A minibinder against an AlpA family transcriptional regulator

The target, an AlpA family transcriptional regulator from Burkholderiales: MNPPTQITYPAGALLRVSQICRNTKTGQPGLLPINRATWYKWIAAGRVPEGRKLGEKTTVWPIEQVLNIGHAADA

The starting binder, 83 residues long: GNEVPLDDEDYELIDFAKDELEKFKLDYAAENPKEKKKIRLVKKEGKKIHRSSVRVLRKTGSMRAMMNEFMRLMKLLKKKIAQ

Computed backbone of the complex, before any changes:
Amino acid sequence: MNPPTQITYPAGALLRVSQICRNTKTGQPGLLPINRATWYKWIAAGRVPEGRKLGEKTTVWPIEQVLNIGHAADA
Amino acid sequence: GNEVPLDDEDYELIDFAKDELEKFKLDYAAENPKEKKKIRLVKKEGKKIHRSSVRVLRKTGSMRAMMNEFMRLMKLLKKKIAQ
């Protein structure tokens, strides 16, 4: 029995919110099973760093940070 | 200026906050159809919450600062309509 297909990224990937979170309007899955509301609340609470500006055009988070936050924030 | 340039993810947050306020307004009205004055209050205060939160983002460039202001103001609004 194969596990369900999941989105994966290479080690060291830098991810935007649209890649991290489920898009509830389009149904597009994210790396984590959470929506943007939860992600932004985690940023406000200090559970997630604000992200890093990449080329002054977008804000990104390293995949390792995202995965670690997902494990710690499962409650 | 005293404002910082915003990137694409900042604008996504601005739109997200606007959508959350609209959803809150519609949900409140659906669950409390007889509370006409409070429904109007939610509408008017929602616009102020969005404006204030976006102003914080533009002055600081900080998604955390914007979300803290947004959540603070939403909490106050929720307390006000619960009375």
């Amino acid at each position: 029995m194969n596990p369900p297909t999941q989105i994966t990224y290479p080690a060291g990937a830098l991810l935007r919110v649209s890649q991290i979170c489920r898009n509830t309007k389009t149904g597009q899955p994210g790396l984590l099973p959470i929506n943007r509301a939860t992600w932004y609340k985690w940023i406000a609470a200090g559970r997630v760093p604000e992200g890093r500006k990449l080329g002054e055009k977008t804000t990104v988070w390293p995949i390792e940070q995202v995965l670690n936050i997902g494990h710690a924030a499962d409650a | 200026g005293n404002e910082v340039p915003l990137d694409d993810e900042d604008y996504e947050l601005i739109d997200f906050a606007k959508d959350e306020l609209e959803k809150f307004k519609l949900d409140y009205a659906a669950e409390n159809p007889k509370e006409k004055k409070k429904i109007r209050l939610v509408k008017k205060e929602g616009k102020k919450i969005h404006r204030s939160s976006v102003r914080v983002l533009r002055k600081t460039g900080s998604m955390r600062a914007m979300m803290n202001e947004f959540m603070r103001l939403m909490k106050l609004l929720k307390k006000k309509i619960a009375q």

The site combined a helical surface around target Tyr40, Ile43 and Ala44 with loops carrying Arg16, Glu50, Lys53 and Lys57 to Thr59. The binder's first helix and the loop before it presented acids to the basic side of this site and laid Leu13 and Phe16 against target Tyr40. The start of its third helix met target Glu50 and Ile43.

All structures and outcomes here were computed, and none was confirmed by experiment. Each candidate was built on and compared with the best design to that point, the parent sequence. Mutations always refer to the binder.

In the model, Glu12Asp + Leu13Phe appeared to leave the binder far worse at binding. In the first helix, Glu12 had formed a salt bridge with target Arg36, and Leu13 had rested on target Tyr40. The candidate could not be placed reliably. Aspartate may have fallen short of the arginine, or phenylalanine may have crowded the tyrosine.

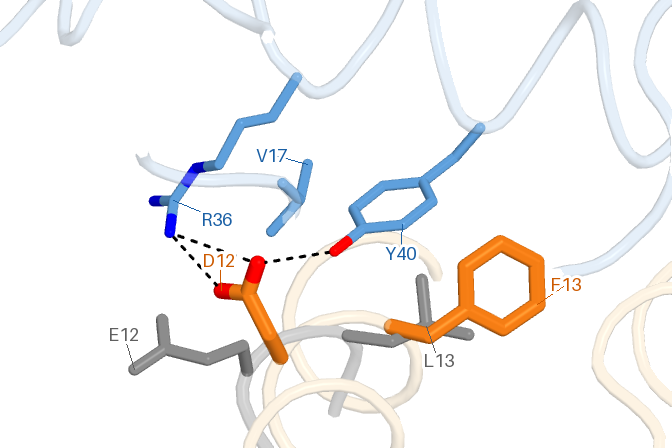
Glu12Asp + Leu13Phe, with old side chains in gray, new ones in orange, and target Val17, Arg36 and Tyr40 in blue. The close-ups each come from a single predicted structure, whose polar contacts are dashed; only those that persist from model to model count as bonds in the text.

The computed verdict on Glu9Phe + Arg64Pro was strongly detrimental, with no dependable binding mode. Binder Glu9 had lain against target Arg16, Thr58 and Thr59, while binder Arg64 had hydrogen-bonded to the backbone of target Ile43 and Val48. Phenylalanine removed a charge suited to that basic neighborhood, and proline could not donate the hydrogen bonds.

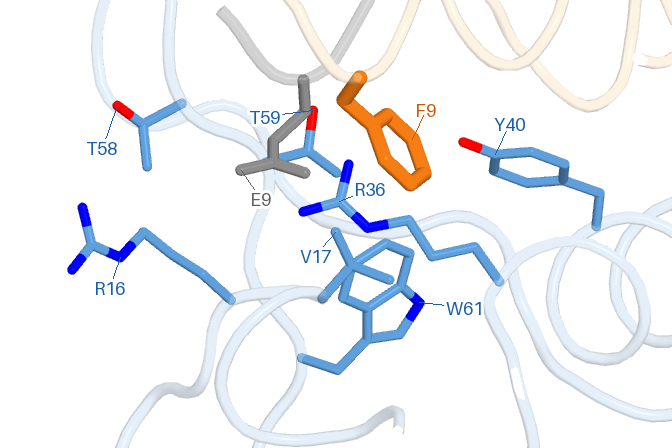
Glu9Phe among target residues including Arg16, Thr58 and Thr59.

Incorporating Asp19Gln + Met63Ile was predicted to reduce affinity. Neutral Gln19 gave up a salt bridge to target Lys25. Ile63 touched target Tyr40 and Ile43, but the backbone hydrogen bond from that position to target Glu50 disappeared. The new hydrophobic contact apparently did not repay the polar losses.

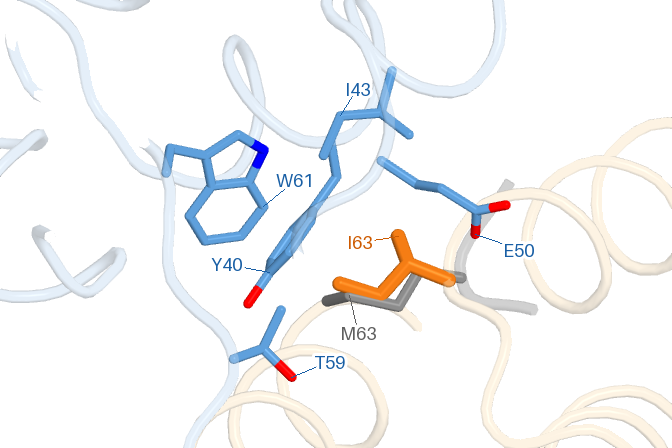
Met63Ile near target Tyr40, Ile43 and Glu50.

Where Asp7Ser + Glu12Ile was made, predicted affinity was roughly preserved. Ser7, in the loop before the first helix, kept a hydrogen bond to target Thr59 but lost the bond to its backbone and the salt bridge to target Lys53. Ile12 exchanged a salt bridge for packing against target Arg36 and Tyr40, perhaps a fair trade. The parent sequence was retained.

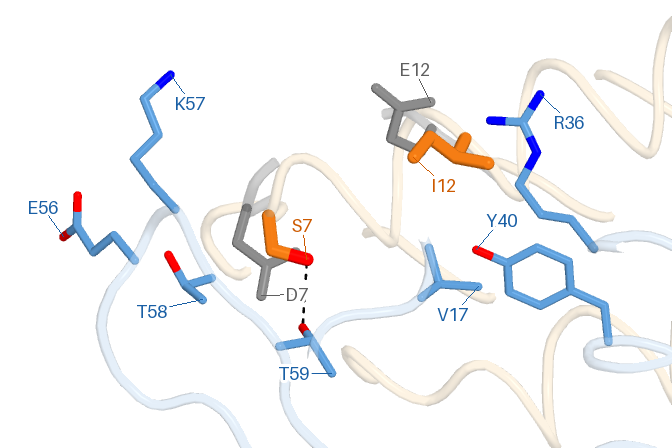
Asp7Ser + Glu12Ile with target Arg36, Tyr40 and Glu56 to Thr59.

Asp8Thr + Arg64Met appeared to weaken binding in the model. The binder shifted, and position 8 lost its main-chain hydrogen bond with target Lys57. Met64 lay against target Tyr40, Glu50 and Thr59 but lacked arginine's bonds to the target backbone, which may have helped hold the third helix in place.

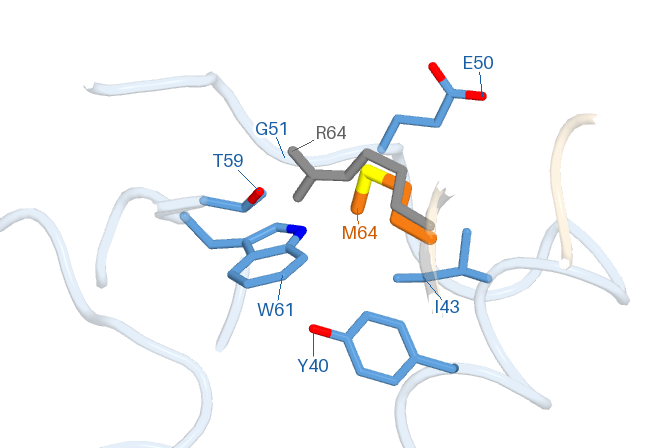
Arg64Met near target Tyr40, Glu50 and Thr59, with the old binder superposed on the new pose.

Met63Ser + Arg64Val was judged highly detrimental in the prediction, and no trustworthy complex emerged. Both original side chains had been long ones at the start of the third helix, beside target Glu50. Valine probably could not span the gap to target Ile43 as arginine had, and neither replacement favors a helix.

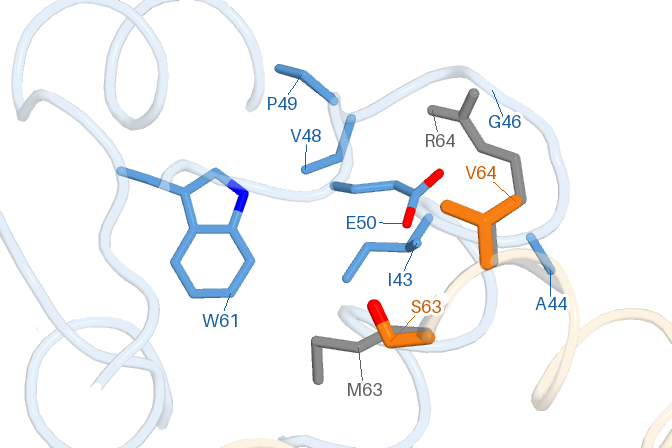
Met63Ser + Arg64Val superposed on the earlier pose, near target Ile43, Val48 and Glu50.

Introducing Asp8Asn + Met67Tyr was expected to lower affinity. Binder Asp8 had held target Lys57 through the main chain, and binder Met67 had leaned on target Tyr40. The new placement was uncertain, but a rigid ring may have fitted less easily than flexible methionine, or the lost charge may have mattered.

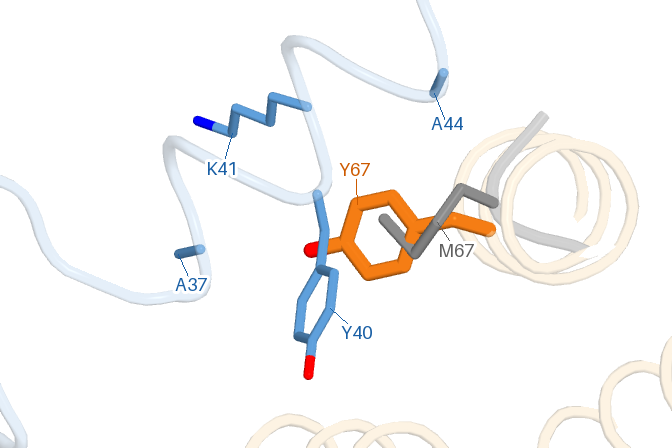
Met67Tyr beside target Ala37, Tyr40, Lys41 and Ala44.

With Leu13Ser + Ser62Thr, modelled affinity fell sharply, and the binder found no convincing position. Serine at 13 would offer little of leucine's hydrophobic cover for target Tyr40. Threonine retained the hydroxyl with which binder Ser62 had bonded to target Glu50, although its extra methyl could have disturbed that loop.

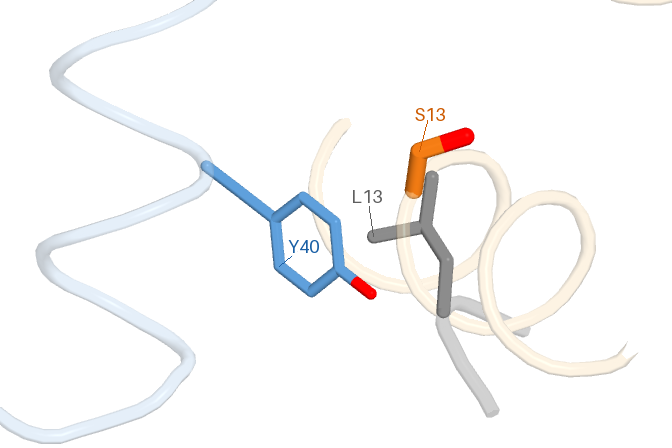
Leu13Ser next to target Tyr40.

In the model, Arg64Val + Asn68Phe left the binder much poorer at binding, with its orientation unresolved. Valine again removed arginine's hydrogen-bonding group. Binder Asn68 had sat against target Ala44, where a phenyl ring may have been too bulky.

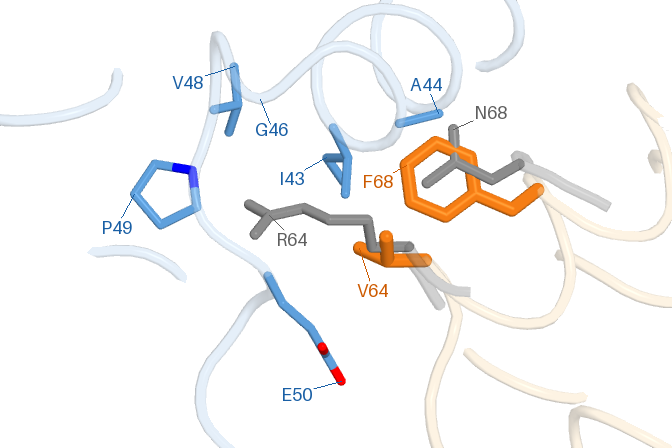
Arg64Val + Asn68Phe near target Ile43, Ala44 and Glu50.

For Glu12Trp + Leu13Trp, the predicted effect was severely detrimental. Adjacent indoles replaced the acid paired with target Arg36 and the leucine on target Tyr40. Crowding was a plausible cause, though there was no reliable structure to confirm it.

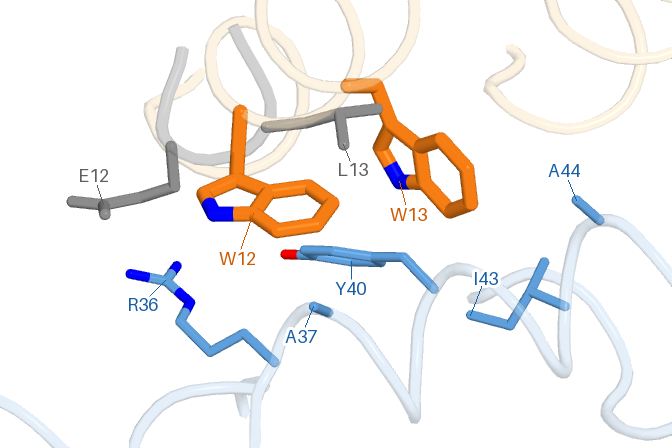
Glu12Trp + Leu13Trp beside target Arg36, Ala37 and Tyr40.

Incorporating Asp10Tyr + Arg64Tyr was predicted to cut affinity greatly, and the docking was uncertain. Binder Asp10 had paired with target Lys53, and binder Arg64 had lain alongside target Glu50. Tyrosines removed both complementary charges, presumably without finding useful packing in return.

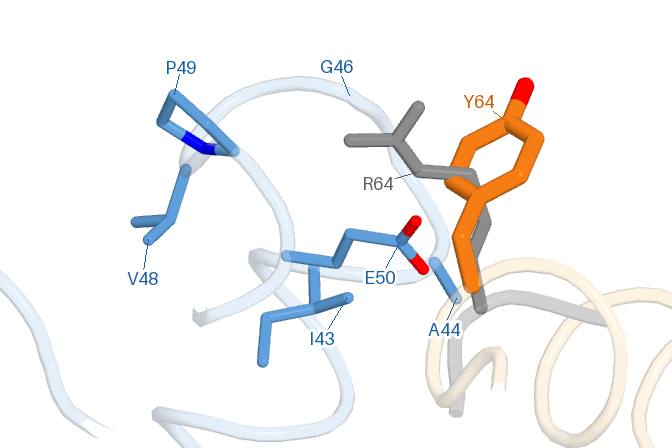
Arg64Tyr near target Ile43, Val48 and Glu50.

Where Asp7Ser + Tyr11Lys was made, predicted affinity climbed steeply, and this candidate became the parent sequence. Ser7 again lay against target Lys53, Lys57 and Thr58 and bonded to Thr59. Binder Glu9 gained a hydrogen bond to the backbone of target Thr59, binder Pro5 reached target Glu56, and binder Met63 met target Trp61. Some packing was lost, including that of binder Met71 on target Lys41. Position 11 made no consistent target contact as either residue, so contacts did not explain its role. Since Asp7Ser had changed little alongside Glu12Ile, either Lys11 helped indirectly or Ile12 had masked a benefit of serine.

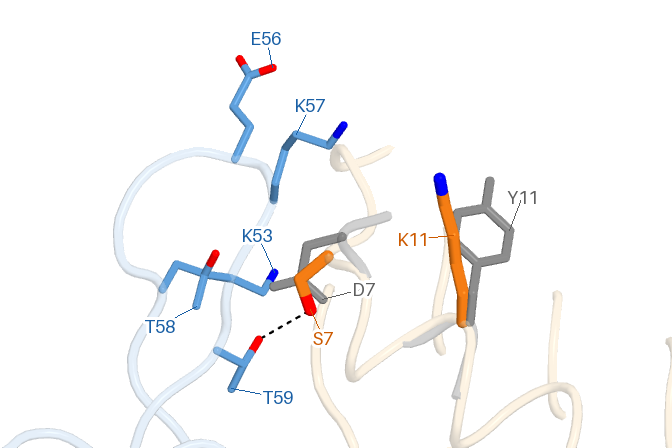
Asp7Ser + Tyr11Lys with target Lys53 and Glu56 to Thr59.

Ser7Glu + Ser62Asn appeared to make modelled binding far worse, leaving no well-defined complex. These loop serines had hydrogen-bonded to target Thr59 and Glu50, respectively. Glutamate may have been too long for a spot that accepted aspartate and serine, or asparagine may have misaligned the other bond.

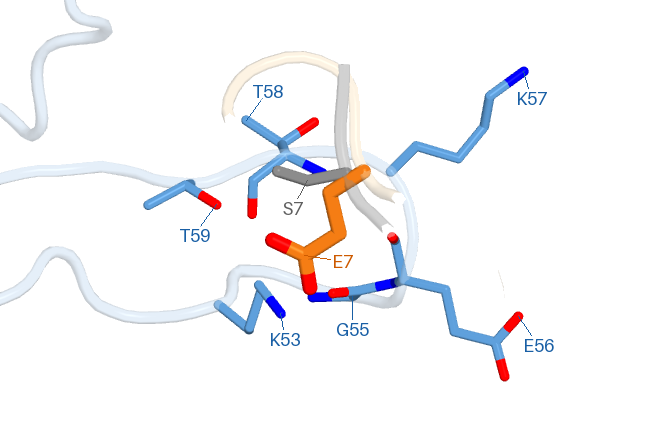
Ser7Glu superposed on the earlier pose, near target Lys53, Lys57 and Thr59.

The computed verdict on Asn2Pro + Arg64Lys was beneficial, and both mutations entered the parent sequence. Arg64 had by then been touching target Ile43, Ala44 and Glu50 and bonding to the Ala44 backbone. Lys64 kept only the packing against Ile43 and Glu50, while position 2 stayed without a stable target contact. The contacts therefore did not account for the gain. Lysine did preserve a long, positive side chain near the glutamate, and proline may have stiffened the binder's opening loop.

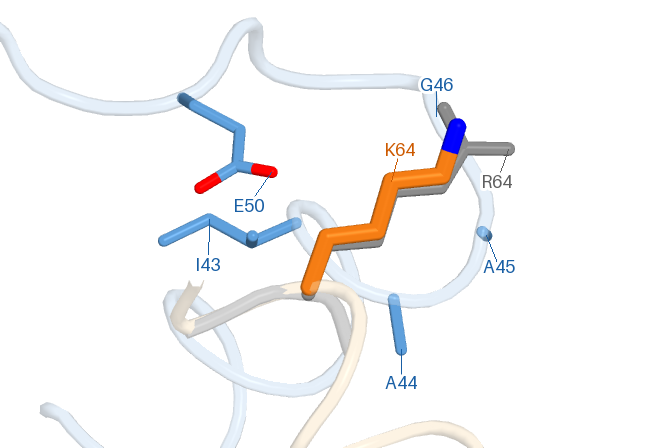
Arg64Lys beside target Ile43, Ala44 and Glu50.

Adding Phe16Gln + Asn68Ser was expected to reduce affinity drastically, and the binder's position became doubtful. Its Phe16 had covered target Ala37 and Tyr40, and its Asn68 had touched target Ala44. A polar amide and a shorter side chain probably left that hydrophobic helix face poorly covered.

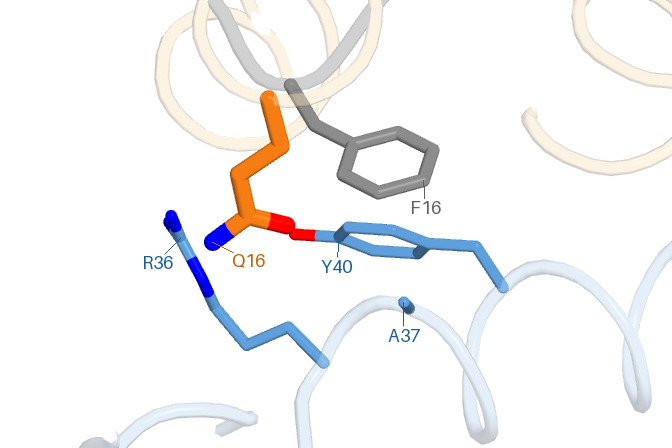
Phe16Gln superposed on the earlier pose, with target Arg36, Ala37 and Tyr40.

With Asp8Thr + Met63Ser, predicted affinity dropped a long way, although both positions kept their main-chain hydrogen bonds. Thr8 added a bond to the backbone of target Lys57 but lost the salt bridge that Asp8 made with target Arg16 in the parent sequence. Ser63 lost methionine's packing against target Ile43 and Trp61. Backbone bonds apparently could not stand in for charge pairing, hydrophobic burial or both.

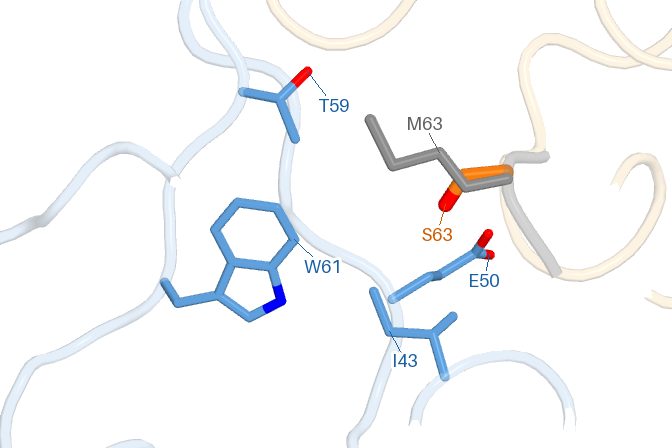
Met63Ser near target Ile43, Glu50 and Trp61.

In the model, Leu6Tyr + Glu9Tyr left the binder far less able to bind. Leu6 had only grazed target Glu56, and Tyr6 found no lasting partner. Glu9 had formed a salt bridge with target Arg16 and bonded to the backbone of target Thr59, whereas Tyr9 merely rested on target Lys53. The binder moved and its Pro5 and Ser7 lost packing, suggesting that the glutamate had helped set the register.

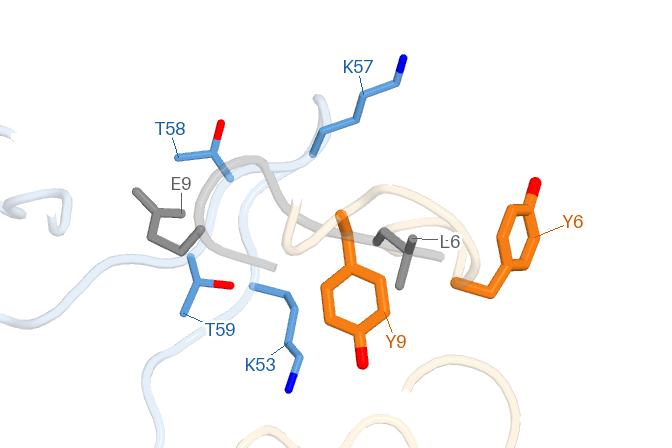
Leu6Tyr + Glu9Tyr near target Lys53 and Lys57 to Thr59, with the old binder superposed on the new pose.

Asp8Trp + Asp10Gln came out as strongly detrimental in the prediction, with no credible arrangement of the chains. The aspartates had formed salt bridges with target Arg16 and Lys53, respectively. Neutralizing both probably loosened the start of the first helix, and tryptophan's bulk may have added to that.

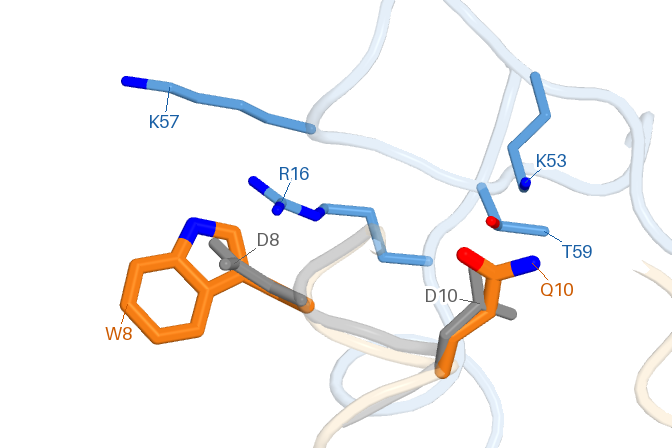
Asp8Trp + Asp10Gln superposed on the earlier pose, with target Arg16, Lys53, Lys57 and Thr59.

The best design carried Asn2Pro + Asp7Ser + Tyr11Lys + Arg64Lys. Its interface was modelled with confidence, and it was predicted to bind far better than the starting binder.

Its sequence: GPEVPLSDEDKELIDFAKDELEKFKLDYAAENPKEKKKIRLVKKEGKKIHRSSVRVLRKTGSMKAMMNEFMRLMKLLKKKIAQ

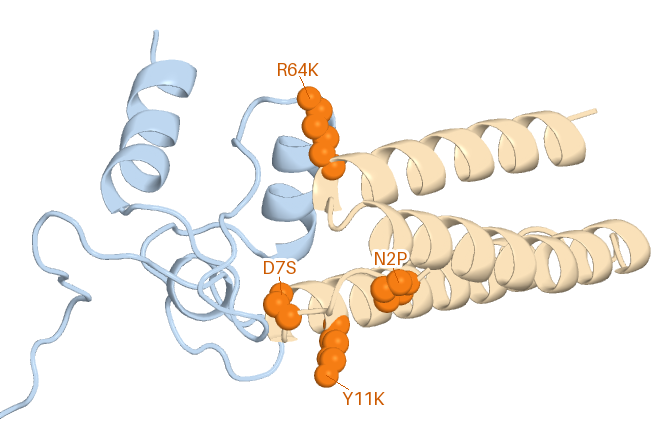
The final complex, with the target in pale blue, the binder in pale orange and the side chains that differ from the start as orange spheres.

Because mutations came in pairs, preferences at single positions remained inferences. The predictions favored a small hydrogen-bonding residue at binder position 7, against target Thr59, followed by acids at 8, 9 and 10 to meet target Arg16 and Lys53. Position 12 paired with target Arg36 as glutamate, though isoleucine was tolerated alongside Ser7. Binder Leu13, Phe16 and Met67 supplied hydrophobic cover around target Tyr40, and binder Asn68 rested on target Ala44. Near target Glu50, the favored binder residues were serine at 62, methionine at 63 reaching target Ile43 and Trp61, and a long, positive side chain at 64. The predictions went against candidates that neutralized the acids at 8 to 10, removed the charge at 64, made the hydrophobic positions polar, or put new aromatic rings into the interface.